Student: Which surface of the target does this binder cover?

Tutor: The target is ferrous iron transport protein A from an unclassified Spirochaetota bacterium. The binder, a nanobody, covers several strands and the neighbouring helices, mainly with CDR2 and CDR3. Each effect rests on a computer's assessment of a predicted interface, so structures and outcomes alike are computed, not measured.

Student: These are the sequences, numbered sequentially rather than by an antibody scheme.

Target: MEQCMNHLSNIDGLRLTDSSSGSVVRVERFSGGEKLRDKLLSMGLLPGKDIEVISVRKNGPVIVKINDTRIVIGHGMASKIVISPVQN

Starting binder: EVQLVESGGGLVQAGDSLRLSCTASGRTFSAEGMAWFRQAPGKEREFVSVILPSDDITDYADSVRGRFSISADSAKNTVYLQMNSLKPEDTAVYYCAVAPERIEIYSIEQSEFFHWGQGTQVTVSS

The two are predicted to dock like this:
């Protein structure tokens, strides 16, 4: 289903909450306000950066890993992080 | 104000198991995360395991994955760390900590946690 995955990545942008546990994704942009953007940047969630998704659940928080550090992101905030899949 | 009390540490031989407990008082475990850290002599505290009980989410440091298991008992306001196949490298003081209340994003690092237990010593002899 490679074409299906690529098509989904090109719609209004996938959100971190749409990702799969165990995947690597690229941070593209944020759809929230300035306070949210500044906090995410300070935690290392930088546009263009690849991050590992450790755990994601349908309506629950997301755990990601950046440089061996685990970050817990609440569902609301995670839904405002636009990502793209990283394929090898 | 939350208070955390660890228990279950001790001296065991390599290959043995131990079960650590962390009981919270002053507030209940809700959606907040609970984590285990450990500190060997001369080293910084390092992440061991985390649980987000209301979301049934767990994670582990690579060095303990497959050997340690974290669980929670909300009725007893207690989090457990089952440690199997213990190695001398697991020797450390084990601390539990609760995630900051009302924080939508945090890293699982010592500097982001402000409520800690007193620690319980685990010593694994070869």
């Amino acid at each position: 289903m490679e074409q299906c995955m690529n098509h989904l990545s090109n719609i209004d942008g996938l959100r971190l909450t749409d990702s799969s546990s165990g995947s690597v994704v690229r941070v593209e942009r944020f759809s929230g306000g300035e306070k949210l953007r500044d906090k995410l940047l300070s935690m290392g969630l930088l546009p263009g950066k690849d991050i590992e998704v450790i755990s994601v659940r349908k309506n629950g928080p997301v755990i990601v890993k950046i440089n061996d550090t685990r970050i817990v992101i609440g569902h609301g905030m995670a839904s405002k992080i636009v990502i793209s899949p990283v394929q090898n | 104000e939350v208070q955390l009390v660890e228990s279950g540490g001790g001296l065991v031989q390599a290959g043995d198991s131990l079960r650590l407990s962390c009981t919270a008082s002053g507030r209940t475990f809700s959606a907040e995360g609970m984590a285990w850290f450990r500190q060997a002599p001369g080293k910084e505290r390092e992440f061991v395991s985390v649980i987000l009980p209301s979301d049934d989410i767990t994670d582990y440091a690579d060095s303990v994955r497959g050997r340690f298991s974290i669980s929670a008992d909300s009725a007893k306001n207690t989090v457990y760390l089952q440690m199997n196949s213990l190695k001398p490298e697991d020797t450390a003081v084990y601390y539990c900590a609760v995630a900051p209340e009302r924080i939508e994003i945090y890293s699982i690092e010592q500097s982001e946690f402000f409520h800690w237990g007193q620690g319980t010593q685990v010593t694994v002899s070869s």

Suppose we introduce I105F, Y106D and I108Y into the binder. What happens to binding?

Tutor: Predicted binding falls sharply. In CDR3, Ile105 nestles among target Lys39, Met43, Ile71, Ile73 and Met77, while Tyr106 and Ile108 form backbone hydrogen bonds with target Val72 and Arg70. The variant has no reliable pose, and no single replacement can be blamed.

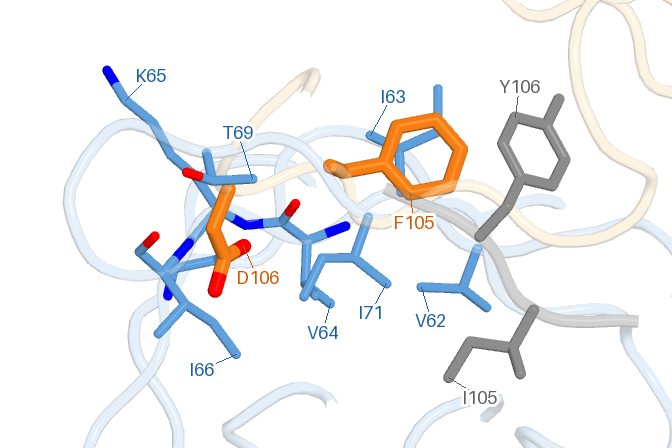
I105F and Y106D, overlaid on the incumbent's pose near target Ile63, Lys65 and Ile71, with old side chains gray, new ones orange and target residues blue. Here and below, any dashes link polar atoms that lie close in one sampled model; a bond that most other predictions lack is treated as absent in the text.

Student: Is L52R worth it?

Tutor: Probably not; a large loss is predicted. Leu52 in CDR2 rests against target Pro61. Arginine leaves the pose uncertain, perhaps because a long, charged chain suits that nonpolar contact poorly.

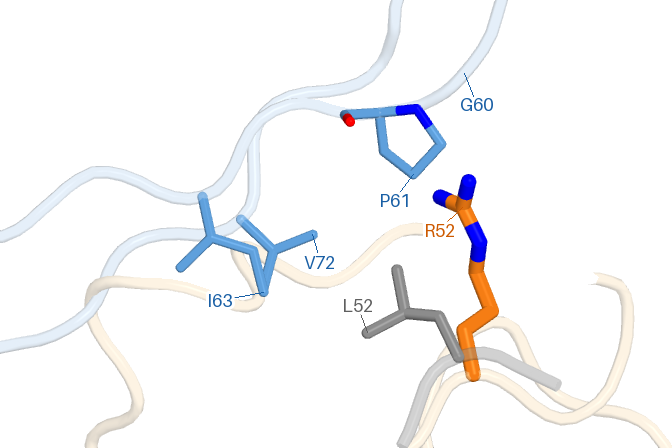
L52R, overlaid on the incumbent's pose near target Pro61 and Ile63.

Student: True or false: with D55E, D59E and I108S, the binder binds less well than the incumbent.

Tutor: True, far less well in the prediction, with no settled pose. Binder Asp55 touches target Pro61, while Asp59 forms a salt bridge with target Arg70. Longer acids may misplace their charges, and serine removes nonpolar bulk.

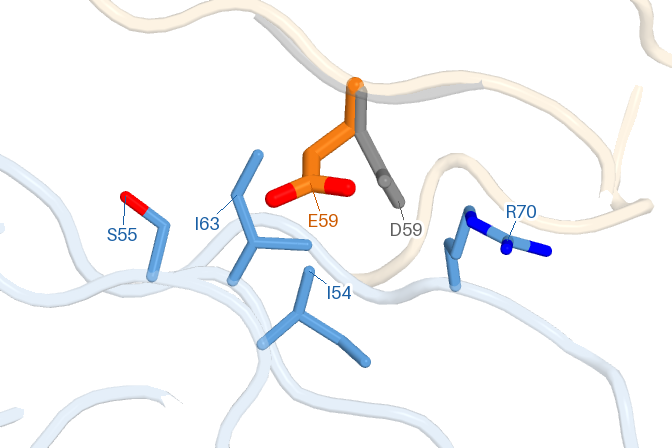
D59E, overlaid on the incumbent's pose near target Ile54 and Arg70.

Student: What does I105D do alone?

Tutor: Modelled binding drops steeply, and no dependable pose emerges. Ile105 occupies a largely hydrophobic pocket, where burying a carboxylate would probably be costly.

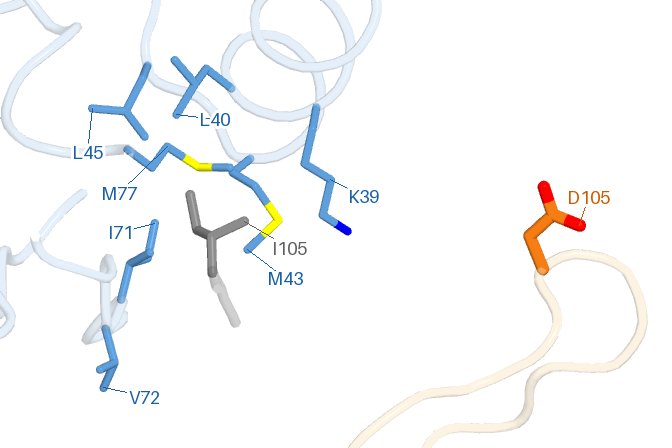
I105D, overlaid on the incumbent's pose near target Met43, Ile71 and Met77.

Student: Are D55Y and I108V worthwhile?

Tutor: Probably, yes. A gain is predicted, making this the incumbent. Tyr55 keeps a backbone hydrogen bond to target Arg57 and lies against target Gly60 as well as Pro61. Val108 still holds target Arg70 but no longer reaches Val72. The ring's broader coverage may help, though neither replacement is isolated.

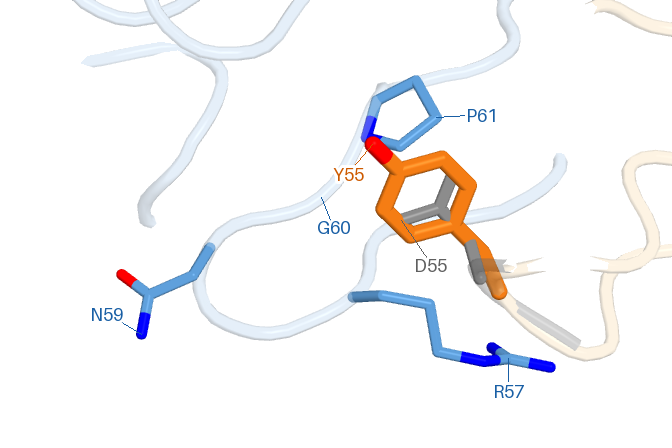
D55Y beside target Arg57, Gly60 and Pro61.

Student: True or false: R102F weakens binding.

Tutor: True, according to the prediction. Neither side chain at this CDR3 position touches the target consistently, and binder Asp59 even regains packing against target Arg70, so the contacts don't explain the loss.

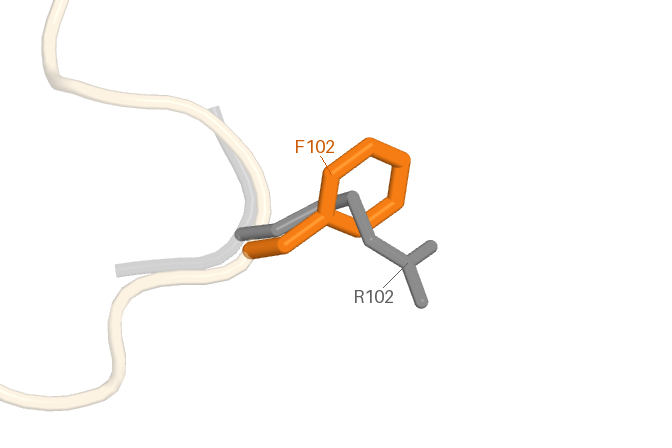
R102F, with no target residue close enough to draw.

Student: What happens with Y106L?

Tutor: Predicted binding decreases. Leucine keeps the backbone bond to target Val72 but loses tyrosine's packing there. Binder Ile103 now touches that valine, apparently without making up for the ring.

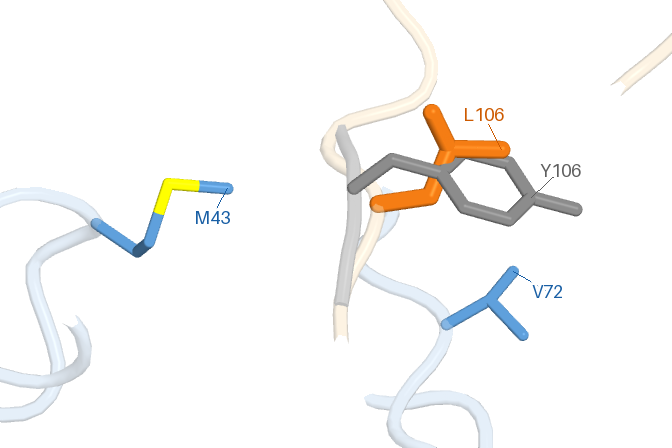
Y106L beside target Met43 and Val72.

Student: Would Y55A with D59N pay off?

Tutor: Probably not; binding is expected to plunge, and the pose is unresolved. Alanine removes the ring covering target Gly60 and Pro61, and asparagine removes the charge paired with target Arg70. Either could matter.

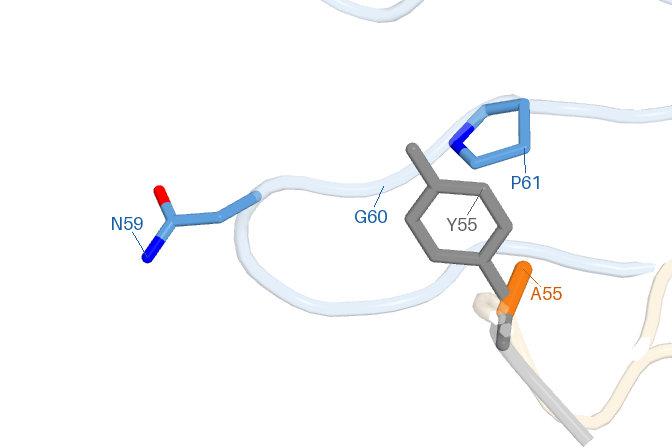
Y55A, overlaid on the incumbent's pose near target Gly60 and Pro61.

Student: True or false: I105T with Y106H falls short of the incumbent.

Tutor: True, by a wide predicted margin, with no trustworthy pose. Both side chains become smaller and more polar, plausibly a poor match for the target's hydrophobic pocket and Val72.

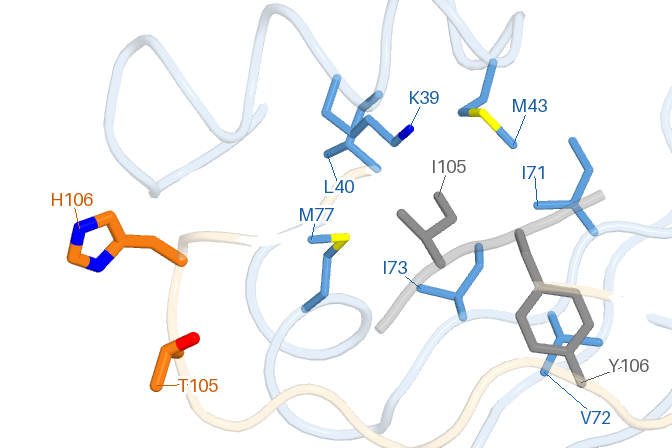
I105T and Y106H, overlaid on the incumbent's pose near target Met43, Val72 and Ile73.

Student: Suppose we introduce E104L.

Tutor: Computed binding falls heavily, and the pose becomes uncertain. Binder Glu104 bonds to target Gly74 backbone to backbone, which leucine could also do, so that contact doesn't explain the result.

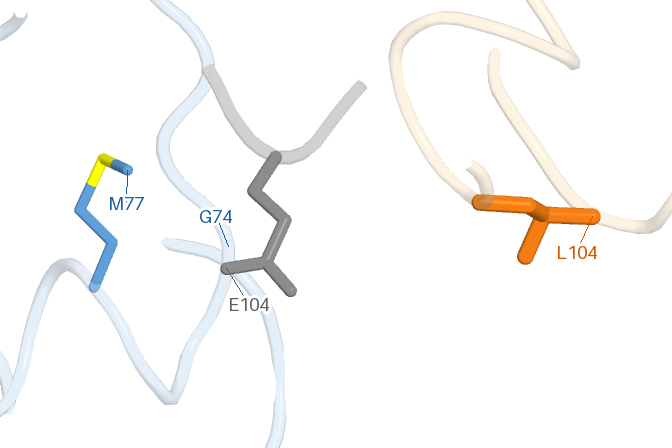
E104L, overlaid on the incumbent's pose near target Gly74 and Met77.

Student: Are Y106R and V108R worth trying?

Tutor: Probably not; a large loss is predicted, without a credible pose. The old residues pack against target Val72 and Arg70. Added positive charges might fit badly beside a valine and repel the arginine.

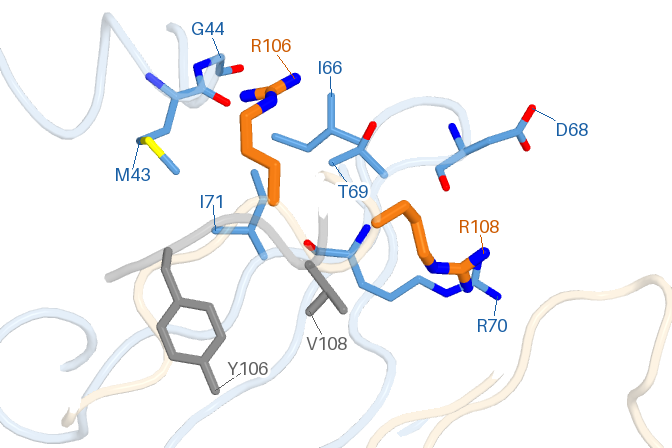
Y106R and V108R, overlaid on the incumbent's pose near target Met43 and Arg70.

Student: True or false: Y106F, S107K and Q110E together reduce binding.

Tutor: False; the variant is predicted to bind better and becomes the incumbent. Phe106 keeps both contacts with target Val72. Where Ser107 only grazed the surface, lysine lies against target Met43, Thr69 and Ile71, probably using its long hydrocarbon stem. Position 110 makes no lasting contact either way. Lysine is a plausible contributor, but all three changed together.

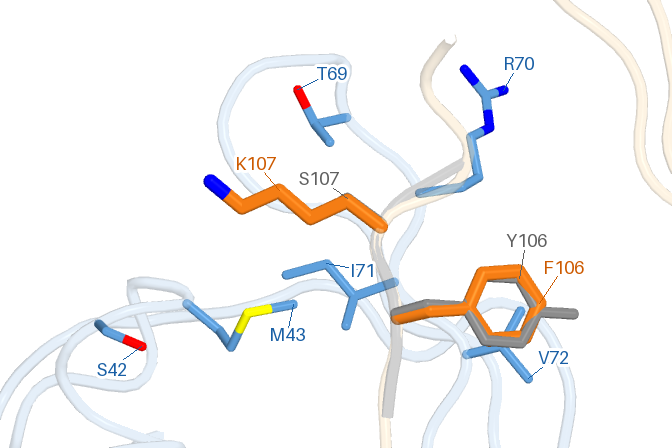
Y106F and S107K beside target Met43, Thr69, Ile71 and Val72.

Student: What happens with I105M and F106I?

Tutor: Predicted binding decreases greatly. Yet Met105 keeps the pocket contacts and adds target Leu40, while Ile106 retains both contacts with target Val72. The contacts leave this loss unexplained; touching more residues need not mean fitting better.

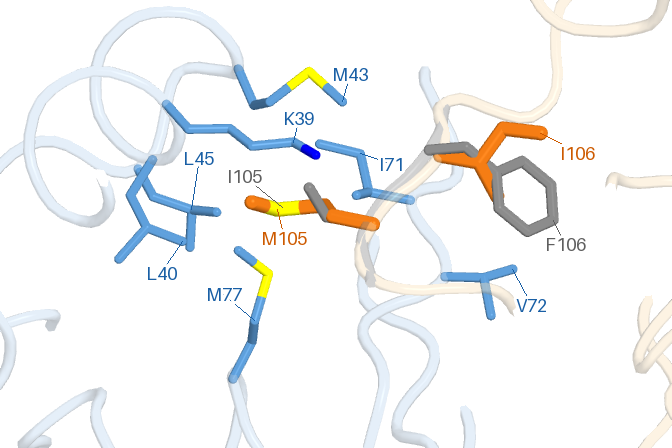
I105M and F106I beside target Leu40, Met43 and Val72.

Student: Is I57Y with D59I worth it?

Tutor: Probably not; a steep fall is predicted. Binder Tyr57 keeps isoleucine's packing on target Arg57, Pro61 and Ile63 and adds a hydrogen bond to target Ser55. But Ile59 trades target Ile54 and the Arg70 salt bridge for Ile63. Framework Phe47 and Tyr60 also lose that arginine, suggesting wider disruption around it.

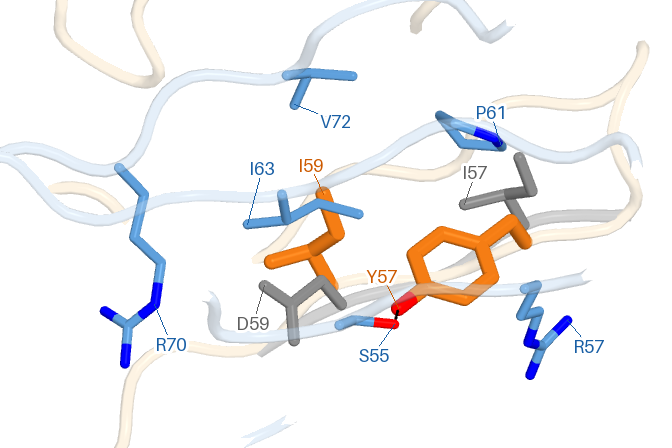
I57Y and D59I near target Ser55, Ile63 and Arg70, with the old binder overlaid on the new pose.

Student: True or false: G33L leaves the binder weaker.

Tutor: False; predicted binding improves, and this becomes the incumbent. Gly33 in CDR1 makes no regular contact, whereas leucine reaches target Val72, taking over packing from binder Ile103 and Phe106. It probably fills space beside that nonpolar side chain.

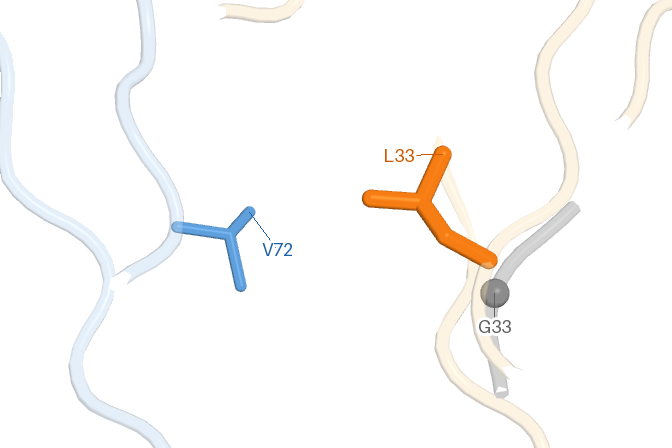
G33L beside target Val72.

Student: Suppose we introduce L33I, F106G and E109D.

Tutor: Modelled binding drops sharply. Ile33 still touches target Val72 and Gly106 keeps its backbone bond, but the shorter Asp109 hardly reaches target Thr69, and binder Tyr55 loses its bond to target Arg57. Glycine may also loosen CDR3.

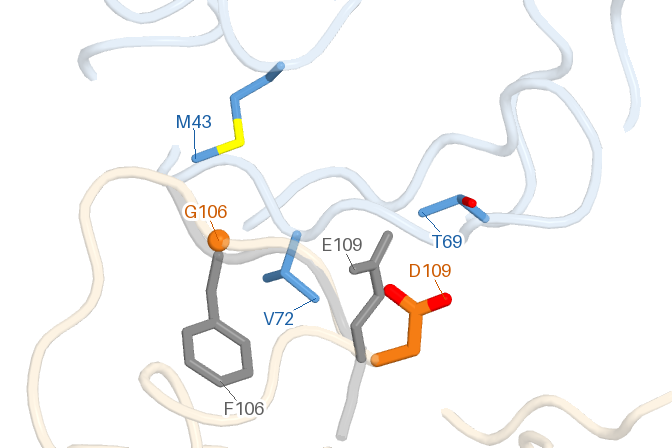
F106G and E109D beside target Met43, Thr69 and Val72.

Student: Are D59P, V108A and E109V worthwhile?

Tutor: Probably not; a large loss is expected, with no convincing pose. Proline cannot form the salt bridge to target Arg70, and alanine and valine shorten the side chains touching target Arg70 and Thr69. Their shares cannot be separated.

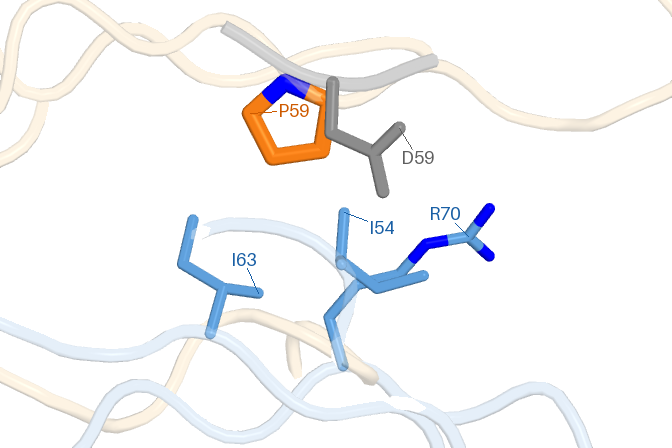
D59P, overlaid on the incumbent's pose near target Ile54 and Arg70.

Student: True or false: Y55F with F106N binds less well than the incumbent.

Tutor: True, much less well as modelled. Phe55 still covers target Gly60 and Pro61 but loses the bond to target Arg57, hinting at a role for tyrosine's hydroxyl. Asn106 keeps its backbone bond but lacks the ring, so either replacement could be responsible.

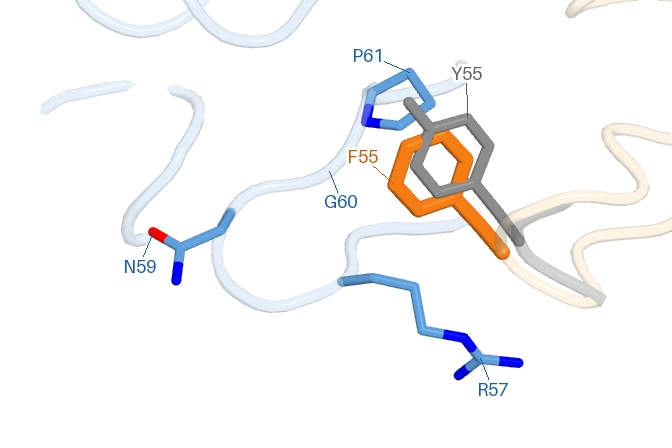
Y55F beside target Arg57, Gly60 and Pro61.

Student: What happens with L33R, E104H and F106L?

Tutor: Predicted binding falls a long way, leaving no reliable pose. Arginine brings charge to leucine's contact with target Val72, and histidine replaces a glutamate that touches target Met77. Leucine at 106 has already fared worse than tyrosine on its own. All three might contribute.

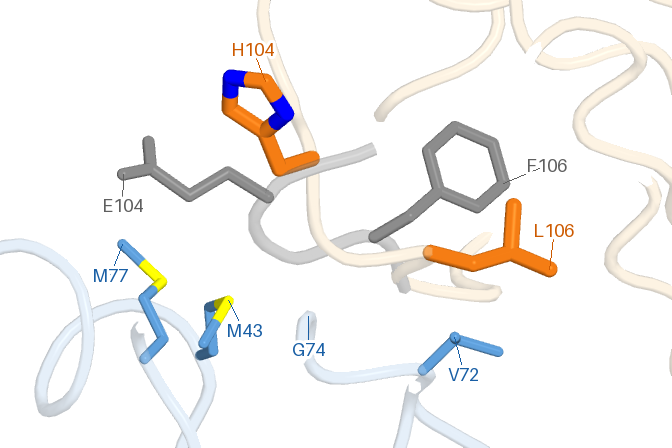
E104H and F106L, overlaid on the incumbent's pose near target Val72, Gly74 and Met77.

Student: Which design comes out best?

Tutor: The one carrying G33L, D55Y, Y106F, S107K, I108V and Q110E. It is predicted to bind far better than the start, with a confidently modelled interface.

Its sequence is: EVQLVESGGGLVQAGDSLRLSCTASGRTFSAELMAWFRQAPGKEREFVSVILPSYDITDYADSVRGRFSISADSAKNTVYLQMNSLKPEDTAVYYCAVAPERIEIFKVEESEFFHWGQGTQVTVSS

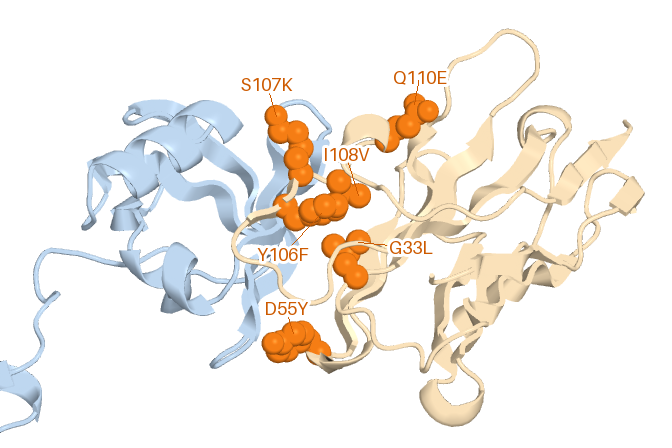
The final complex, with the target pale blue, the binder pale orange and changed side chains as orange spheres.

Student: So what does this target want from a binder?

Tutor: The predictions favor a CDR3 whose backbone at 104, 106 and 108 pairs with target Gly74, Val72 and Arg70, with Ile105 in the hydrophobic pocket. They favor glutamate at 104, an aromatic ring at 106, and leucine at 33 against target Val72. In CDR2, they favor Leu52 against target Pro61.

Less certainly, because these positions changed only in combinations, they favor Tyr55 over target Gly60 and Pro61, Asp59 paired with target Arg70, a long side chain such as lysine at 107 and a branched nonpolar one at 108.

They argue against charge at the nonpolar contacts of 52 and 105, leucine at 104 or 106, and phenylalanine in place of Arg102, even though that position has no stable contact.